Interviewer: What kind of surface does the binder cover on this target, the B5 domain of the phenylalanine--tRNA ligase beta subunit from Mycoplasmoides gallisepticum?

Designer: A mostly helical patch with adjoining loops, mixing hydrophobic and polar side chains. All structures and outcomes here are computed, with nothing measured in a lab.

Interviewer: The target sequence is: EYHQQVKVNYDKIRSLLGSMNYLPDAMIQKSLTDLGFLVEDDLVYVPSYRNDIYNWQDLVEELLKILNINLFQP

The starting nanobody is: QVQLQESGGGLVQAGGSLRLSCAASGITSSYLNWAWYRQTPGKQRERIAIITFDGRTEYVDSVKGRFTISRDDAKNTMYLQMNSLIPEDTAVYYCNLKALTSDDVEEFWGRGTQVTVSS

Computed backbone of the complex, before any changes:
Amino acid sequence: EYHQQVKVNYDKIRSLLGSMNYLPDAMIQKSLTDLGFLVEDDLVYVPSYRNDIYNWQDLVEELLKILNINLFQP
Amino acid sequence: QVQLQESGGGLVQAGGSLRLSCAASGITSSYLNWAWYRQTPGKQRERIAIITFDGRTEYVDSVKGRFTISRDDAKNTMYLQMNSLIPEDTAVYYCNLKALTSDDVEEFWGRGTQVTVSS
């Protein structure tokens, strides 16, 4: 069950990650689905149990935390 | 309004060192990625170093091992330590900041500082 739709811009997410290598949309999308979001192209549906996620900034803050762990942890 | 001010550029002999600083004012976000770019006459501006909000750094091959990017979050300042300088490092160096806001990623640029490396 989902309570919010958030539109995302993958180029802007990549720019904030700061990687010298291009991160494909699919990898960003996988990280979002791993966090429990439903992803359809650039629309991200927020599960109803995530009352802390309401807008682009909330979503990206969570995404950046998990991407940092998954991409740069041993 | 966010403003960026570079300092520390100048003339240095080949083999020498120089430290650039970029101070930001007006910053309210804790999710900030900093970068240094440089531009030589007749060429496109290139990104040479990045430091992310969580401290991860990346460099282009041409500066790796010689340049070190760092930041001081308490002062909202980024640094570039440039060692073993060669004439090919001569360029205008630009500070770049990307900040996460409520519905966008905003990008800011400094005015640039000239670094000249003499042989």

How are we numbering and comparing them?

Designer: We count straight along each chain, without an antibody numbering scheme. Each candidate is compared with the parent sequence, the best so far. The starting nanobody has no reliable predicted position on the target.

Interviewer: Take T101S, in the binder's CDR3 loop.

Designer: Thr101 has no contacts we can trust. The prediction puts this candidate about level with the parent sequence, which stays. Removing a methyl group leaves the pose just as uncertain.

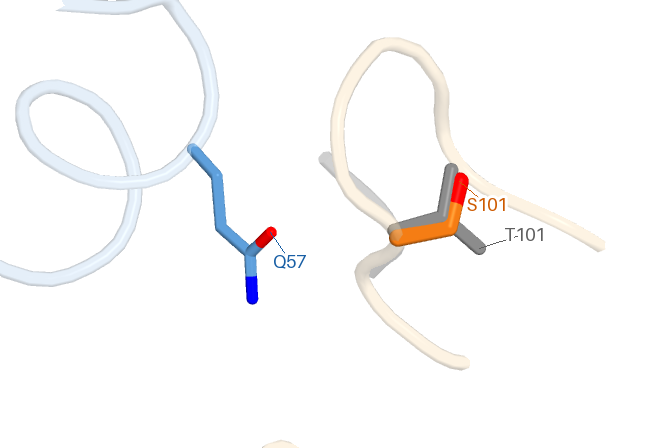
T101S near target Gln57, with the old side chain gray, the new one orange and target residues blue. Each close-up shows one of several predicted models, with close polar atoms joined by dashes; the discussion ignores those that don't recur across predictions.

Interviewer: What about R56N, in CDR2?

Designer: Arg56 has no known partner at this stage. The candidate comes out behind in the prediction. Asparagine is shorter and uncharged, but without a settled pose I can't say which matters.

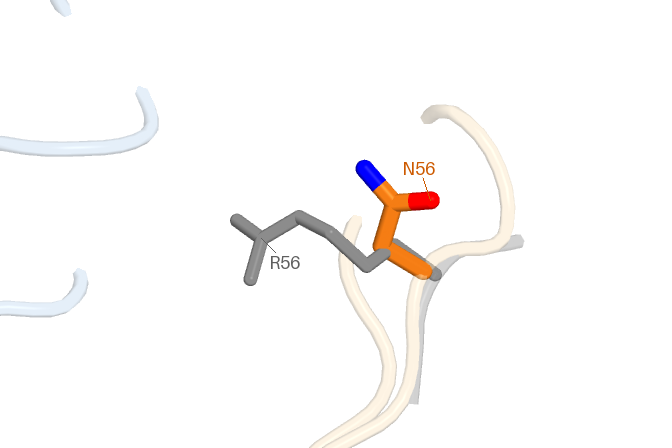
R56N in overlay, with no target residue close enough to draw.

Interviewer: And R56Y+K98M?

Designer: This replaces positive charges in CDR2 and CDR3, neither with a dependable contact. It also falls behind. The binder remains unplaced, and the mutations' effects can't be separated.

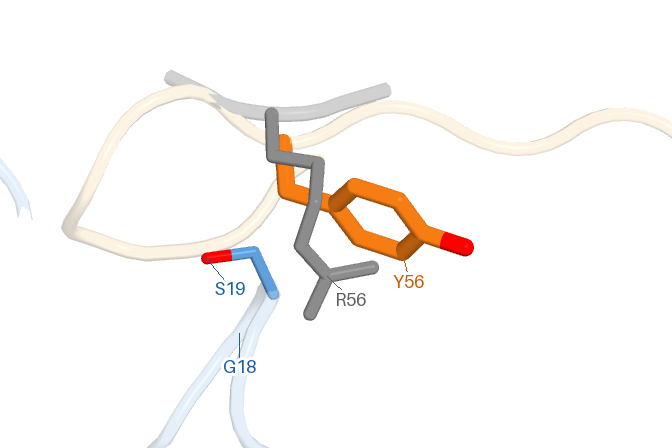
R56Y in overlay, with target Gly18 and Ser19.

Interviewer: How does V105Y fare in CDR3?

Designer: Val105 has no established partner, and the prediction ranks tyrosine behind it. The ring might be too bulky, though there is no trustworthy interface to check that against.

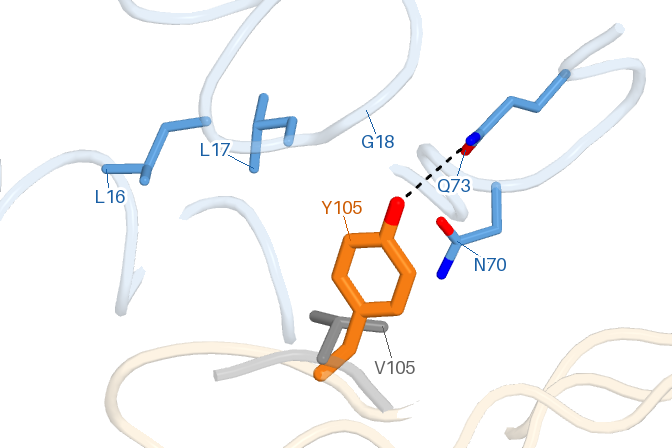
V105Y in overlay, with target residues including Leu16, Leu17 and Gly18.

Interviewer: L100V shortens a side chain in the same loop.

Designer: What Leu100 touches is unclear so far. Valine comes out behind, with the pose still unresolved. It may offer too little hydrophobic reach.

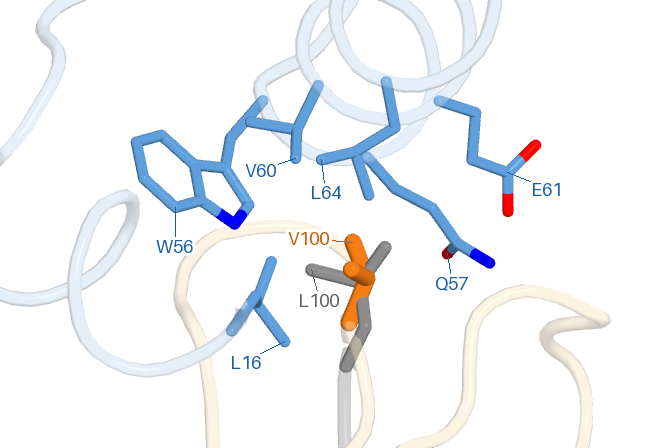
L100V with target residues including Trp56, Gln57 and Val60.

Interviewer: What happens with D104N, also in CDR3?

Designer: Asp104 can't be assigned a contact either. The candidate trails in the prediction and finds no firm position. Asparagine keeps roughly the same shape, so the lost negative charge may matter.

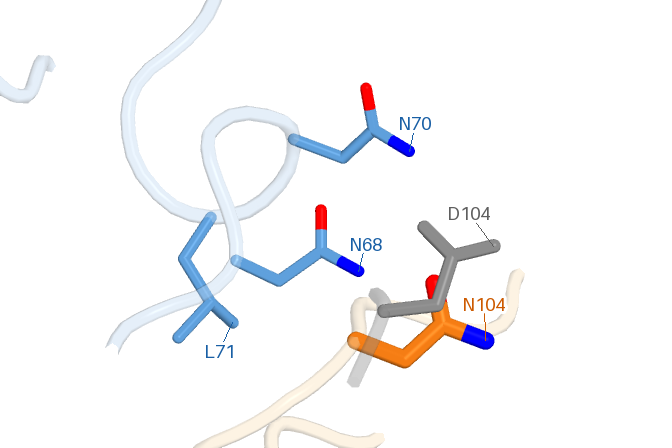
D104N in overlay, with target Asn68, Asn70 and Leu71.

Interviewer: Over in CDR1, Y31R?

Designer: Tyr31's partners are undetermined. Trading its ring for a flexible, charged chain puts the candidate behind, and no reliable contacts emerge to explain why.

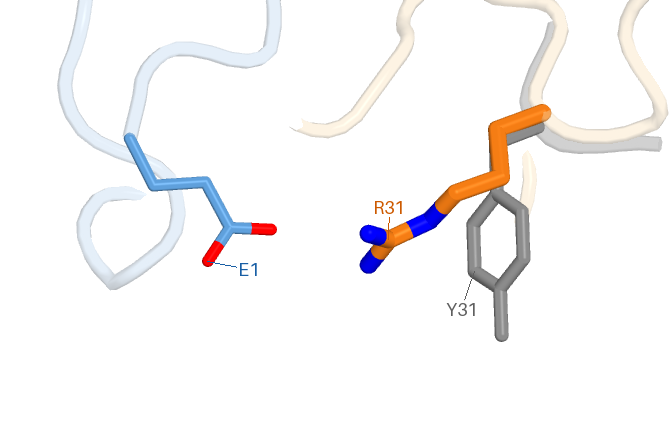
Y31R in overlay, with target Glu1.

Interviewer: Then N33H+R56Q, across CDR1 and CDR2?

Designer: Neither original residue has a defined contact. This pair lands behind too, without a credible pose. Every candidate lacking Arg56 has lost ground, although only R56N tests that position alone.

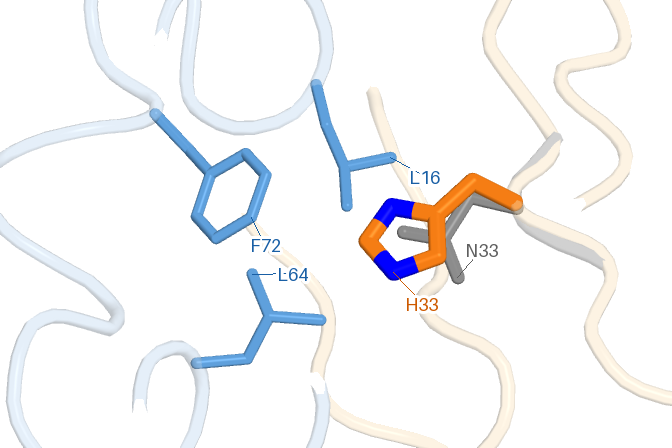
N33H in overlay, with target Leu16, Leu64 and Phe72.

Interviewer: What does T52L do in CDR2?

Designer: Thr52 likewise has no identifiable partner. This candidate comes out ahead in the prediction and becomes the parent sequence. The binder now takes a definite pose, with Leu52 grazing the target's Leu16, Leu17 and Gly18. A larger, hydrophobic side chain plausibly suits that leucine-rich spot, though such light contact may not be the whole explanation.

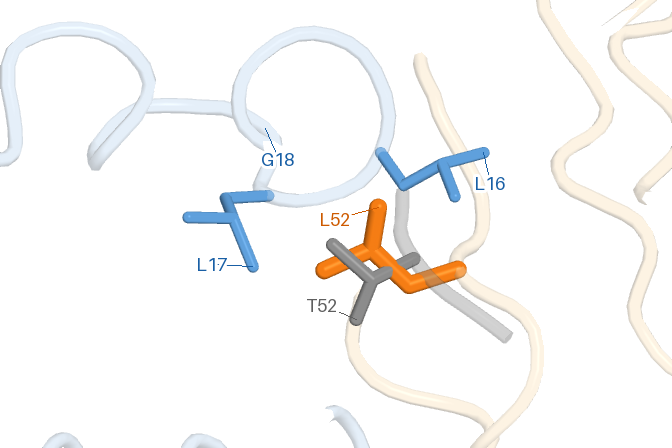
T52L with target Leu16, Leu17 and Gly18.

Interviewer: And D54N, nearby in CDR2?

Designer: Asp54 hydrogen-bonds to the target's Asn68. The mutation puts the candidate behind, and the pose becomes uncertain again. Asparagine can also hydrogen-bond, but the charged carboxylate may be a better acceptor here or help shape the loop.

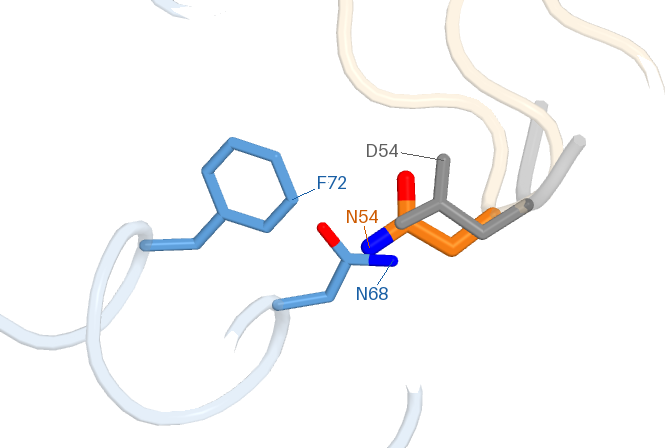
D54N with target Asn68 and Phe72.

Interviewer: Back in CDR3, K98H?

Designer: Lys98 rests against the target's Ser15. Histidine comes out behind in the prediction and loses the defined pose. A shorter, mostly neutral ring probably can't stand in for lysine's long, charged chain.

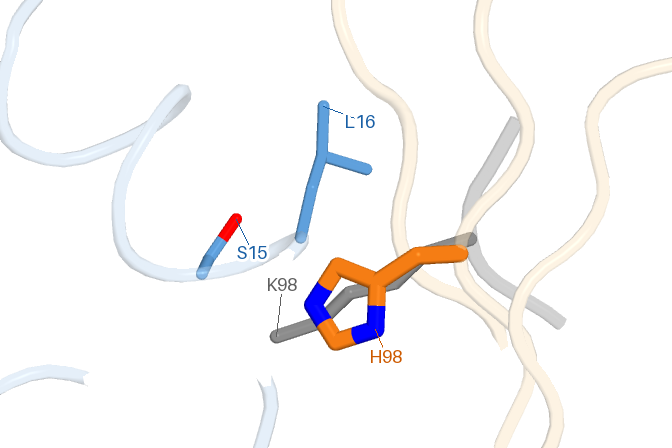
K98H with target Ser15 and Leu16.

Interviewer: How about S102I+E107D, both in CDR3?

Designer: Ser102 makes a backbone hydrogen bond with the target's Gln57, while Glu107 has no consistent contact. Together the mutations come out ahead, and both enter the parent sequence. Ile102 brushes the target's Asn55, Trp56 and Gln57, and Asp107 remains without a partner. Elsewhere, the binder's Lys98 gains packing against target Leu16, and its Asp54 loses the bond to Asn68. Isoleucine's added nonpolar surface may help, but this pair alone can't assign the credit.

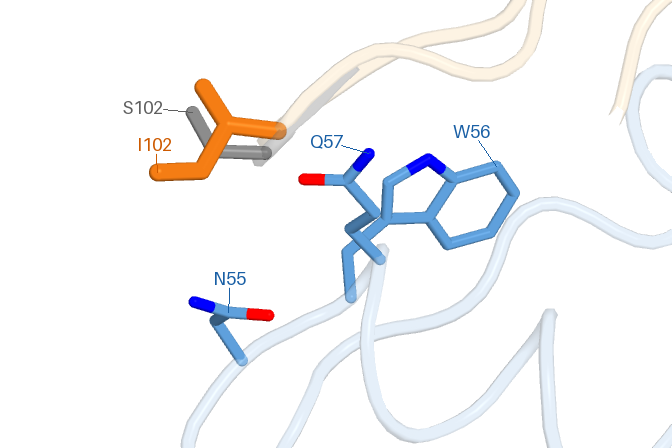
S102I with target Asn55, Trp56 and Gln57.

Interviewer: What comes of Y31R+V105I?

Designer: Tyr31 lies against the target's Glu61 and Leu64. Val105 packs against target Lys12 and Leu16, and makes a backbone hydrogen bond with Lys12. The candidate drops far behind in the prediction, with no dependable pose left. Arginine might seem a match for Glu61, but it gives up the flat ring against Leu64, and isoleucine may crowd valine's site. Y31R also trailed alone in the starting sequence, though that doesn't divide the blame here.

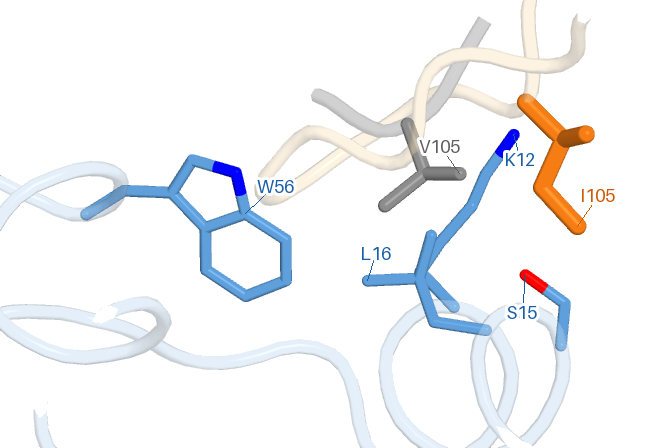
V105I in overlay, with target Lys12, Ser15, Leu16 and Trp56.

Interviewer: I102S restores serine while keeping Asp107. What follows?

Designer: Ile102 has only light contact with the target's Asn55, Trp56 and Gln57. The reversal comes out behind, even though Ser102 recovers the backbone hydrogen bond with Gln57. That isolates a predicted benefit from isoleucine in this sequence, perhaps from covering the surface near Trp56. Whether Asp107 adds anything stays open.

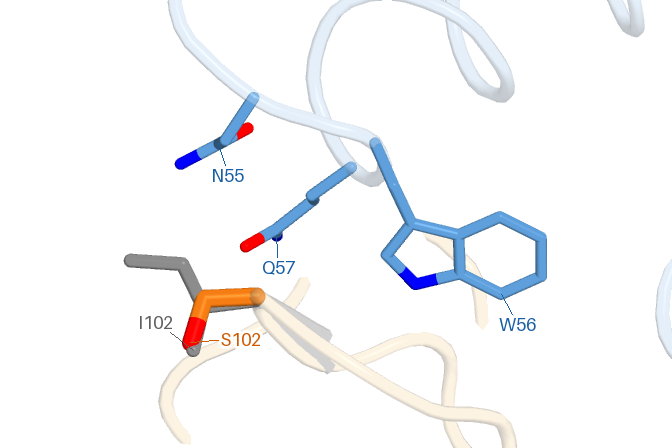
I102S with target Asn55, Trp56 and Gln57.

Interviewer: And E58D+K98L?

Designer: Glu58, in CDR2, packs against the target's Ser19 and hydrogen-bonds to it, including its backbone. Lys98 lies against target Ser15 and Leu16. The prediction places this candidate far behind, and the binder no longer settles. Aspartate may not reach Ser19, and leucine lacks lysine's length and charge. Either mutation could be responsible.

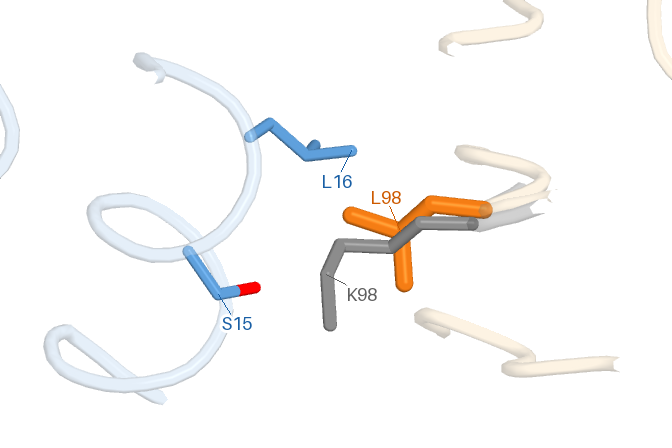
K98L in overlay, with target Ser15 and Leu16.

Interviewer: What about L32N, in CDR1?

Designer: Leu32 makes no lasting contact with the target. This candidate comes out far ahead in the prediction and becomes the parent sequence. Asn32 has no steady partner either, but its neighbors engage: Thr28 hydrogen-bonds to the target's Gln57, and Ser29 packs against Gln57 and hydrogen-bonds to Glu61. Meanwhile, the binder's Glu58 loses its hydrogen bonds to target Ser19, and its Thr101 loses a backbone bond with target Trp56. My inference is that asparagine favors a CDR1 shape that presents those neighbors to the helix.

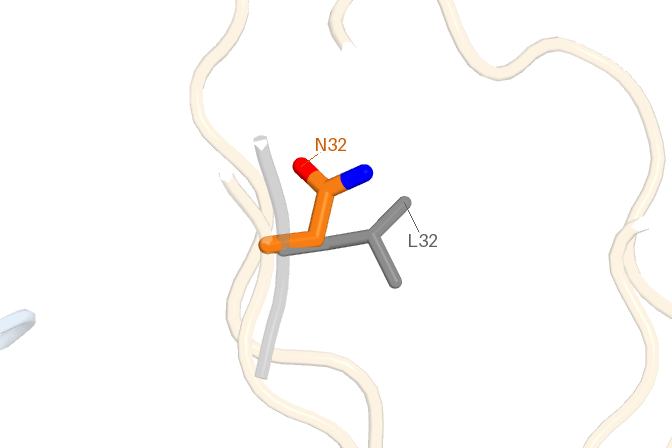
L32N, with no target residue close enough to draw.

Interviewer: Which design is best overall?

Designer: That one, carrying L32N+T52L+S102I+E107D. It comes out far ahead of the start, with a confidently predicted interface, though real binding remains untested.

Its sequence is: QVQLQESGGGLVQAGGSLRLSCAASGITSSYNNWAWYRQTPGKQRERIAIILFDGRTEYVDSVKGRFTISRDDAKNTMYLQMNSLIPEDTAVYYCNLKALTIDDVEDFWGRGTQVTVSS

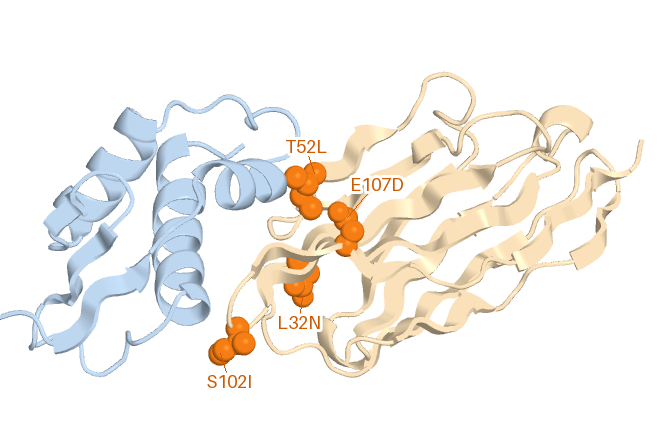
The final complex, with the target pale blue, the binder pale orange and side chains that differ from the start as orange spheres.

Interviewer: So what does this target want from a binder?

Designer: The predictions favor hydrophobic packing edged with polar contacts. In CDR1, the small hydroxyl residues Thr28 and Ser29 hydrogen-bond to the target's Gln57 and Glu61, and Tyr31's ring covers Glu61, Leu64 and Lys65. The binder's Asn33 bonds to the backbone of target Leu16, while asparagine at binder position 32 seems to help indirectly.

In CDR2, they favor hydrophobic Leu52 against the target's Gly18. The binder's aromatic Phe53, never varied, sits against Leu17, Leu64 and Phe72, and its long Arg56 reaches Phe72 and the backbone of Leu17.

In CDR3, Leu100 covers the target's Trp56, Gln57 and Val60, and Ile102 meets Asn55 and Gln57. Long Lys98 lies along target Ser15 and Leu16. Acidic Asp104 forms a salt bridge with target Lys12, and compact Val105 fits against Lys12 and Leu16.

Interviewer: And what should a binder avoid?

Designer: The predictions disfavor shorter side chains at binder positions 56, 100 and 102, neutralizing Asp54 or Asp104, replacing Tyr31 or Lys98, and enlarging Val105. Some of that evidence comes from paired mutations or uncertain poses, so it is tentative. Avoid judging by hydrogen bonds alone, too: the predictions can favor giving some up when the loops appear to fit the target better elsewhere.